# Editing a nanobody against holo-[acyl-carrier-protein] synthase

The target was holo-[acyl-carrier-protein] synthase from Spirochaetia, an enzyme that attaches a phosphopantetheine arm to acyl carrier protein. The binder was a 118-residue nanobody (VHH).

Target sequence, possibly one domain of the protein: MIYGIGVDIVDIERMNDSHMTPFVINRLFHPVEIENIPQQGKEAYLASRFAAKEAFVKALHTGFRKIAPRDICVVNDELGRPHYIFSDNVKDLLPKNLTSIHLSISHEKHIAIAYTVIEASM

Starting nanobody: QVQLVETGGGLVQAGGSLRLSCATSGFGSSILMMGWYRQAPGKERELVASITSRGSTIYADSVKGRFTISRDNAKNTISLEMNSLKPDDTAVYYCNIITPRDPLGDNWGQGTQVTVSS

Backbone model:
């Protein structure tokens, strides 16, 4: 059963160097995400990760009031598929009957989009 | 069920070396991230090192240059090579894995004691 759905769109230009100082990056992104910033396509990478964090908190119905963006980490598996990893403080905000969390990310030249589905059992 | 078994702890003199190993089993999906944590008496558990499925590593500042995390996917093991050990490294060391079905990484092993004498 679907607990929540979240979609977010991020303008890739928002992730340029004038907005994404080292201080801002450390506040918004998990250390694993920062370590994996690519040499090419940094702005699209950051935009896709930030879109995924926004989509998650929309699907959870919380926003970032109780969760910092850096508490939500996006990693790729061996097949290149994106997945969430959460810091411990997210645990209390997840539904107790959680069964699955799904994430899909796409981007083009100017935008990144992320789509999240949270499933829980009755 | 996920099972995590840590080995390789012990008593060692300062400046010495140890190699910790973690055998993993019982997970039904790929591993996203693997990590070593430690907990000293009276302190909270802290990250020591982590490695993602794609090989990216993070180290705590206190262990950079002295510790090396590695994984062997064929054997389903995670290792922590600890060199130049200091008394402050004394703790129980735990391994942990994160999978798509457990994005919080709520499964922990029993830990292995590392004691560094001065």
């Amino acid at each position: 059963m679907i607990y929540g759905i979240g979609v977010d769109i991020v303008d890739i230009e928002r992730m340029n160097d004038s907005h994404m100082t080292p201080f801002v990056i450390n506040r918004l992104f998990h250390p694993v995400e920062i370590e994996n910033i690519p040499q090419q396509g940094k702005e699209a990478y950051l935009a896709s990760r930030f879109a995924a964090k926004e989509a998650f908190v929309k699907a959870l119905h919380t926003g970032f009031r109780k969760i910092a963006p850096r508490d939500i980490c996006v990693v790729n598996d061996e097949l290149g598929r994106p997945h969430y990893i959460f810091s411990d403080n997210v645990k209390d905000l997840l539904p107790k009957n959680l069964t699955s969390i799904h994430l899909s990310i796409s981007h083009e030249k100017h935008i990144a989009i992320a789509y999240t589905v949270i499933e829980a059992s009755m | 069920q996920v099972q995590l078994v840590e080995t390789g702890g012990g008593l060692v003199q300062a400046g010495g070396s140890l190699r910790l190993s973690c055998a993993t089993s019982g997970f039904g999906s790929s591993i996203l991230m693997m990590g070593w944590y430690r907990q000293a008496p009276g302190k909270e558990r802290e990250l020591v090192a982590s490695i993602t499925s794609r090989g990216s590593t993070i180290y705590a500042d206190s262990v950079k240059g002295r510790f090396t995390i590695s994984r062997d996917n064929a054997k389903n093991t995670i290792s922590l090579e600890m060199n130049s050990l200091k008394p402050d490294d004394t703790a129980v060391y735990y391994c942990n894995i994160i999978t798509p079905r457990d994005p919080l990484g709520d499964n922990w092993g029993q830990g292995t004691q590392v004691t560094v004498s001065s």

The target site combined a strand surface (Val75 to Asp77 and His83 to Phe86), a loop bearing Glu78, and helical patches spanning Pro31 to Asn36 and around Lys91. The nanobody, numbered sequentially rather than by an antibody scheme, met it with all three complementarity-determining regions (CDRs).

Nothing was measured in a laboratory: every structure and outcome here was computed. Each round was built on the best design so far, the running best, and compared with it.

## CDR2 and the contact at target His83

In round 1, the Ile58 to Thr substitution in CDR2 was predicted to reduce affinity for the target. Ile58 had packed against the target's Pro31, Val32 and Glu35, and the variant had no reliable pose. Threonine keeps the β-branch but is shorter and polar, so it probably covered this largely nonpolar patch less well.

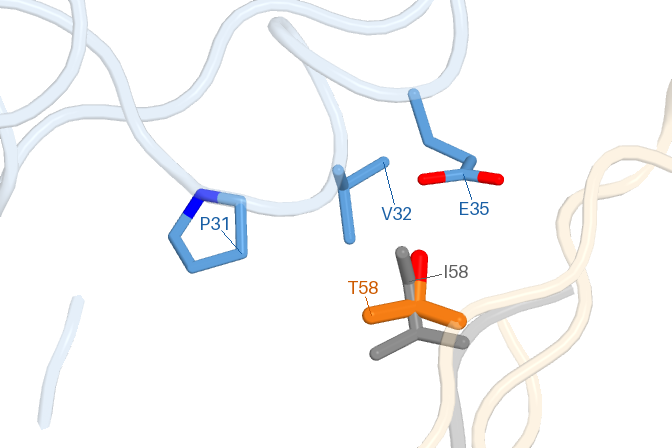
Binder Ile58 to Thr beside target Pro31, Val32 and Glu35, with the old side chain gray, the new one orange and target residues blue. In every panel, a dashed line is a polar contact in that particular model; only those that persist from model to model count as bonds in the text.

When Ser53 to Asp was introduced in round 2, the modelled complex was much weaker. This CDR2 serine had hydrogen-bonded to the backbone of target Asn76 and lain against Glu78. The variant could not be placed with confidence, but a carboxylate so near the target's Asp77 and Glu78 would plausibly be repelled.

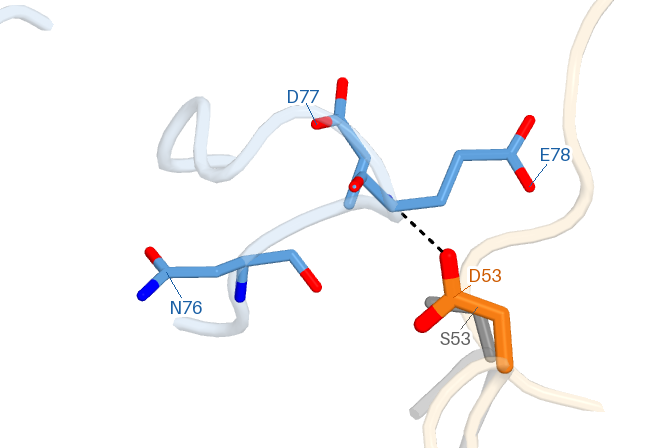
Binder Ser53 to Asp beside target Asn76, Asp77 and Glu78.

In round 3, the binder bearing Pro100 to Ile in CDR3 was predicted to engage the target less tightly than the running best did. The proline ring had rested on target His83, whereas the variant's position was uncertain. Isoleucine is also nonpolar, so the loss may have reflected the ring's shape or its restraint on the loop.

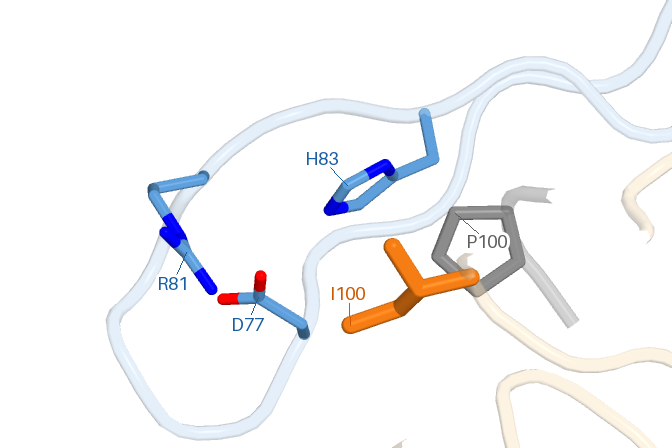
Binder Pro100 to Ile beside target Asp77, Arg81 and His83.

The Ser56 to Asp substitution in round 4 reduced predicted affinity. Ser56, in CDR2, had formed a hydrogen bond with target Asn36, and no dependable complex emerged without it. Aspartate is larger, cannot ordinarily donate a hydrogen bond and brings charge near target Glu35, any of which could have mattered. The starting design remained the running best.

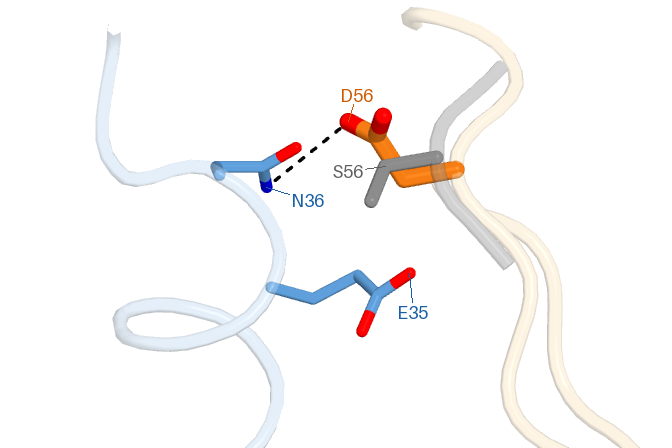
Binder Ser56 to Asp beside target Glu35 and Asn36.

## CDR1 and the strand surface

When Leu32 to Ile was introduced into CDR1 in round 5, the computed complex was much weaker. Leu32 had lain across the target's Val75, Asp77, His83 and Ile85, while the variant found no convincing pose. The two isomers differ in where they branch, which suggested that shape mattered here beyond hydrophobicity.

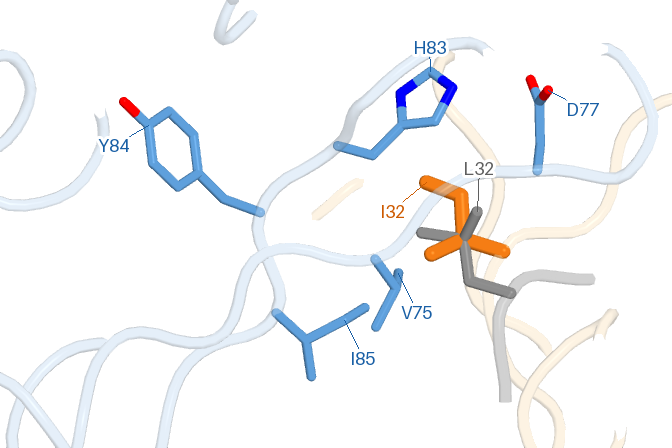
Binder Leu32 to Ile beside target Val75, Asp77, His83 and Ile85.

In round 6, the binder bearing Leu32 to Asn was expected to engage the target far less tightly than the running best did. Again the binding geometry was unresolved. Asparagine roughly follows leucine's outline, but its polar amide would be a poor partner for target Val75 and Ile85. The position apparently needed both the shape and the nonpolar surface.

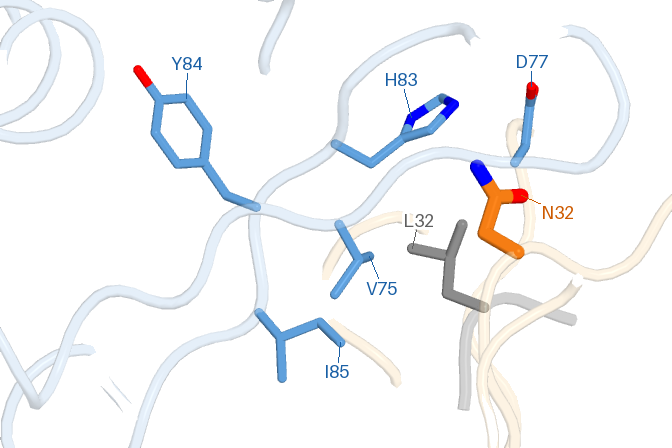
Binder Leu32 to Asn beside target Val75, Asp77, His83 and Ile85.

In round 7, the paired substitutions Ser30 to Gly in CDR1 and Ile98 to Met in CDR3 enhanced predicted affinity. Ser30 had only grazed target Asp77 and Glu78, and glycine made no persistent contact. Met98 packed on target Ile85, as Ile98 had. These contacts did not explain the gain, and neither edit could be credited alone. Both were carried forward in the new running best.

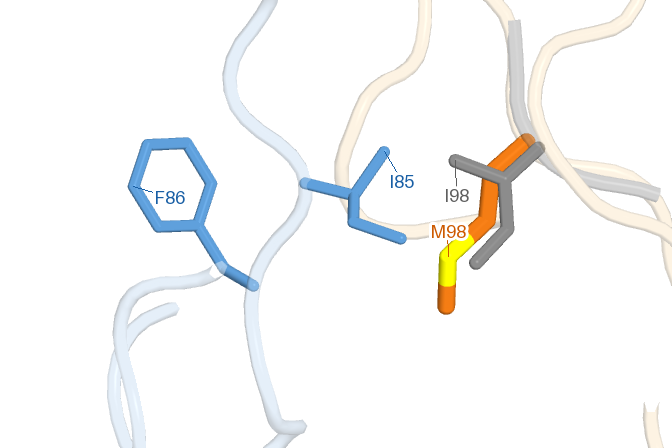
Binder Ile98 to Met beside target Ile85 and Phe86.

## The helical patches and the acidic loop

When Ile58 to Val and Pro103 to Lys were introduced together in round 8, the predicted complex was much weaker. Binder Ile58 had covered target Pro31, Val32 and Glu35, while Pro103, in CDR3, had packed on target Phe86 and shared a backbone hydrogen bond with it. The variant gave no trustworthy pose. Valine shortens one contact and lysine replaces a rigid ring with a flexible, charged chain, but their effects could not be separated.

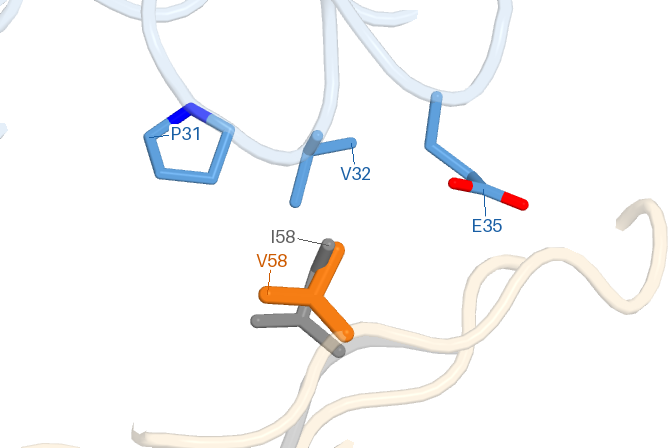
Binder Ile58 to Val beside target Pro31, Val32 and Glu35.

In round 9, the binder bearing Leu104 to Phe in CDR3 was predicted to engage the target about as tightly as the running best did. Leucine had packed against target Phe86, Lys91 and Leu94. Phenylalanine kept those contacts and also reached Val90, so the patch seemed to have room for a ring without rewarding it. The edit was not kept.

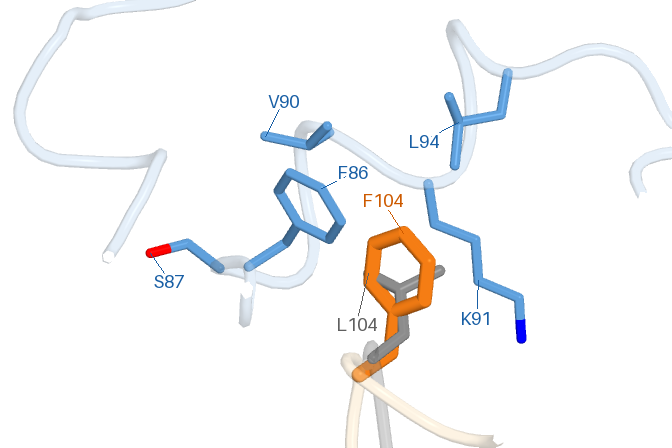
Binder Leu104 to Phe beside target Phe86, Val90, Lys91 and Leu94.

The Ser53 to Ala substitution in round 10 enhanced predicted affinity and was carried forward. In the running best, Ser53 no longer made its original hydrogen bond and only brushed target Asn76, Asp77 and Glu78. Alanine packed against Asp77. Together with round 2, this suggested that a small, uncharged side chain could settle against the acidic loop, and that the hydroxyl was dispensable.

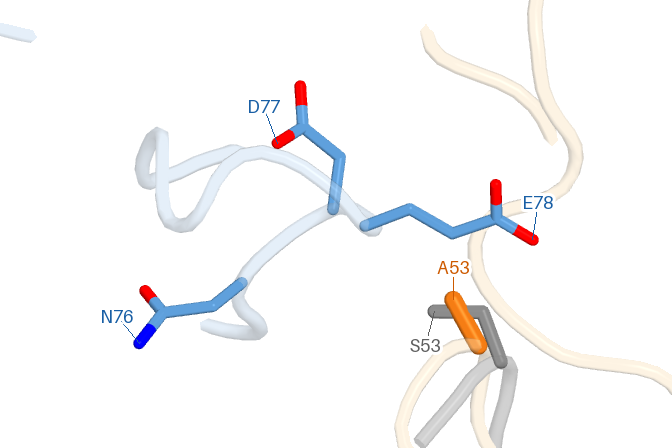
Binder Ser53 to Ala beside target Asn76, Asp77 and Glu78.

When Leu104 to Ile was introduced in round 11, the modelled complex was tighter, and this design became the running best. Isoleucine met the same target residues, Phe86, Lys91 and Leu94, while nearby binder Asp106 gained packing against Lys91. The β-branch may have seated this part of CDR3 more snugly. The same exchange had been costly at binder position 32, so its value depended on the surroundings.

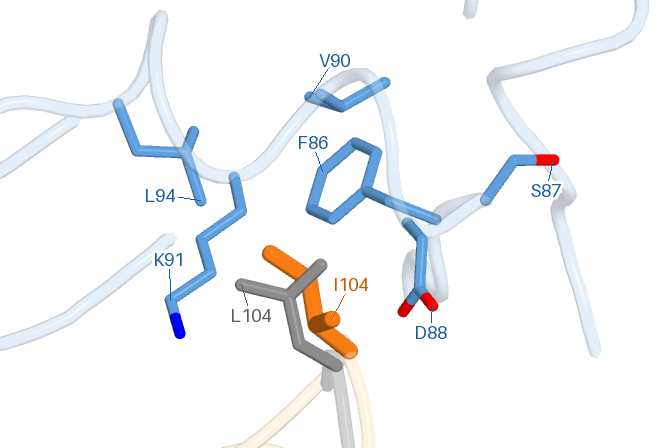
Binder Leu104 to Ile beside target Phe86, Val90, Lys91 and Leu94.

## CDR1, CDR2 and the contacts around target Glu78

In round 12, the binder bearing Leu32 to Pro was predicted to engage the target far less tightly than the running best did. Proline still touched target Val75 and His83 but no longer reached Asp77 or Ile85. Binder Arg54 lost a hydrogen bond to the backbone of target Glu78, and framework Arg71 lost its salt bridge to that residue, although framework Asn73 gained packing there. A poorer fit on the strands seemed to disturb the neighbouring polar contacts.

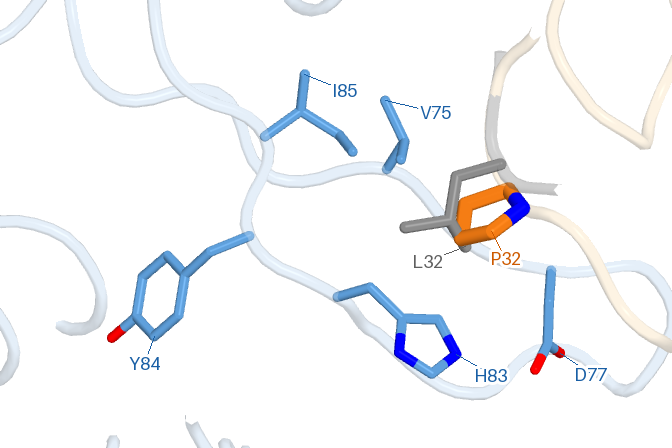
Binder Leu32 to Pro beside target Val75, Asp77, His83 and Ile85.

The Ser56 to Trp substitution in round 13 reduced predicted affinity. Tryptophan lay against target Asn36 in place of serine's hydrogen bond, and binder Arg54 lost its hydrogen bonds to the backbone of target Asp77 and Glu78. The bulky ring may have displaced CDR2. As in round 4, the position appeared to prefer a small hydroxyl group.

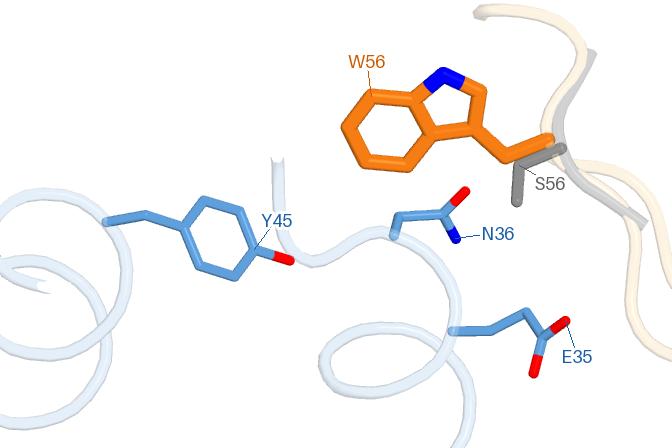
Binder Ser56 to Trp beside target Glu35, Asn36 and Tyr45.

When Leu32 to Met and Arg54 to Leu were introduced together in round 14, the computed complex was much weaker. No confident model was obtained. Methionine lacks the branch that leucine had set against the target's strands. Arg54 had packed on target Asn76 and hydrogen-bonded to the backbone of Asp77 and Glu78, bonds that a leucine side chain cannot make. Either edit, or both, could have caused the loss.

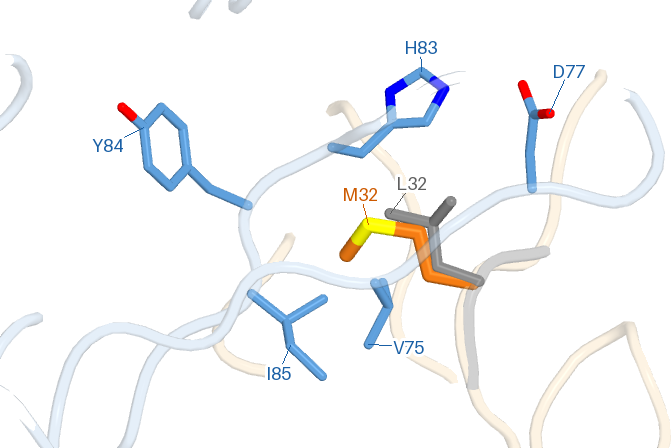
Binder Leu32 to Met beside target Val75, Asp77, His83 and Ile85, with the variant laid onto the earlier design's pose.

## CDR3 and the strand surface

In round 15, the binder bearing Ile104 to Gly was expected to engage the target far less tightly than the running best did. Isoleucine's packing on target Phe86, Lys91 and Leu94 gave way to no lasting contact. Farther away, binder Arg54 lost its packing on target Asn76, and binder Ile58 lost target Pro31. A substantial nonpolar side chain at position 104 probably helped steady the whole interface.

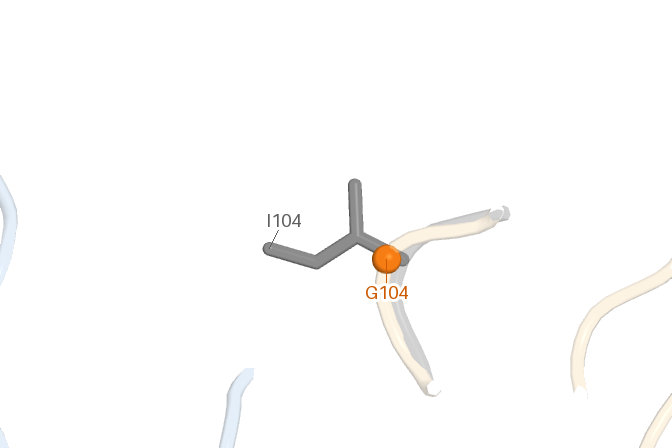
Binder Ile104 to Gly, with the old binder laid onto the new pose and no target residue drawn.

The Pro103 to Leu substitution in round 16 sharply reduced predicted affinity. Proline had packed on target Ile85 and Phe86 and made the backbone hydrogen bond with Phe86. The variant could not be positioned reliably. Leucine preserves nonpolar character, so proline's contribution probably lay in its compact ring and in holding the backbone ready for that bond.

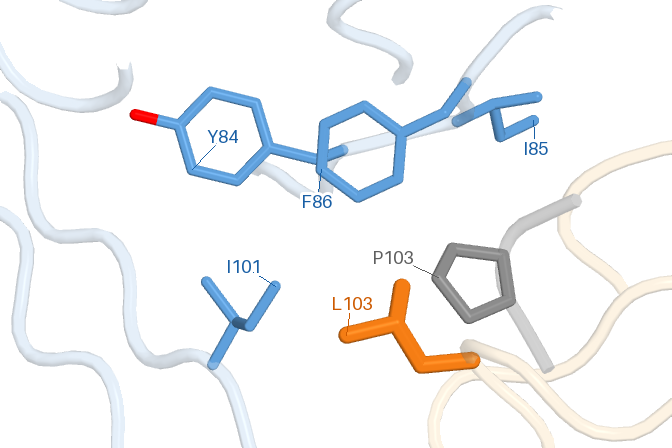
Binder Pro103 to Leu beside target Tyr84, Ile85, Phe86 and Ile101.

When Leu32 to Asp and Asp106 to Trp were introduced together in round 17, the modelled complex was much weaker. Asp32 touched target Val75, His83 and Ile85 and gained a hydrogen bond to His83, but lost contact with Asp77. Trp106, in CDR3, still packed on target Lys91 but could not keep the salt bridge. Binder Arg54 and Arg71 lost their bonds to target Glu78, and binder Pro100 came away from His83. The new hydrogen bond evidently did not compensate, though the loss could not be assigned to one edit.

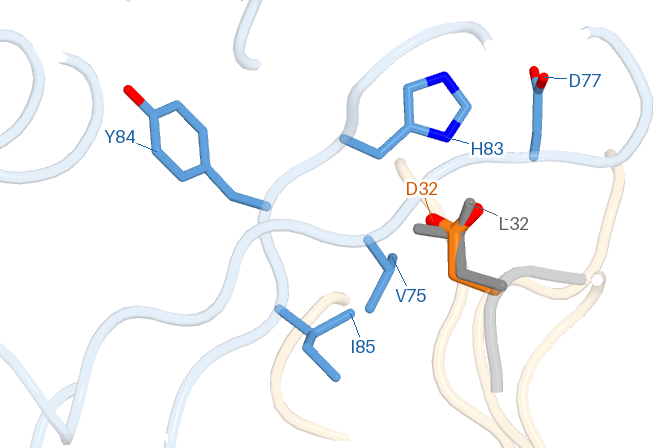
Binder Leu32 to Asp beside target Val75, Asp77, His83 and Ile85.

## The assembled interface

The best design overall came from round 11 and carried Ser30 to Gly, Ser53 to Ala, Ile98 to Met and Leu104 to Ile. It was predicted to bind much more tightly than the starting nanobody, with a confidently modelled interface.

Final nanobody: QVQLVETGGGLVQAGGSLRLSCATSGFGSGILMMGWYRQAPGKERELVASITARGSTIYADSVKGRFTISRDNAKNTISLEMNSLKPDDTAVYYCNIMTPRDPIGDNWGQGTQVTVSS

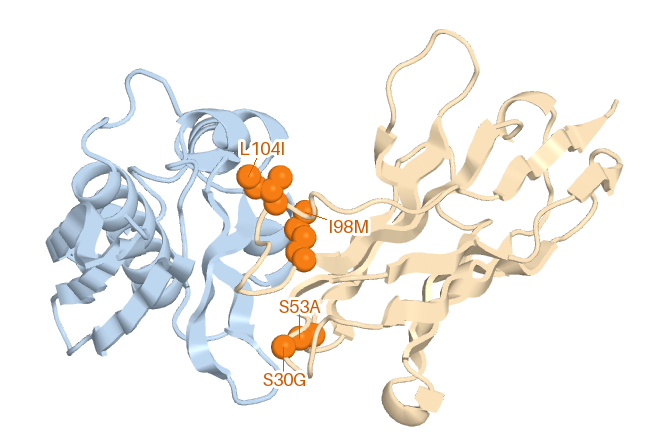
The whole final complex, with the target pale blue, the binder pale orange and side chains that differ from the start as orange spheres.

The predictions favored a binder with closely fitted nonpolar contacts. On the target's strands, that meant leucine at binder position 32 and prolines at 100 and 103, with Met33 and Met98 also resting on target Ile85. On the helical patches, it meant isoleucine at 58 against target Pro31 and Val32, and a sizeable hydrophobic residue at 104 against target Phe86, Lys91 and Leu94, isoleucine being the best of those tried.

Around this core, the predictions favored small side chains at binder positions 53 and 56: alanine against target Asp77, and serine bonding to target Asn36. The best model also paired binder Arg54, Arg71 and Asn73 with the target's acidic loop, and binder Asp106 with target Lys91, although none of these was edited alone. The changes to avoid, by these predictions, were negative charge at binder positions 53 or 56, bulk at 56, a shorter polar residue at 58, loss of the side chain at 104, and replacement of Leu32, Pro100 or Pro103, even by another nonpolar residue.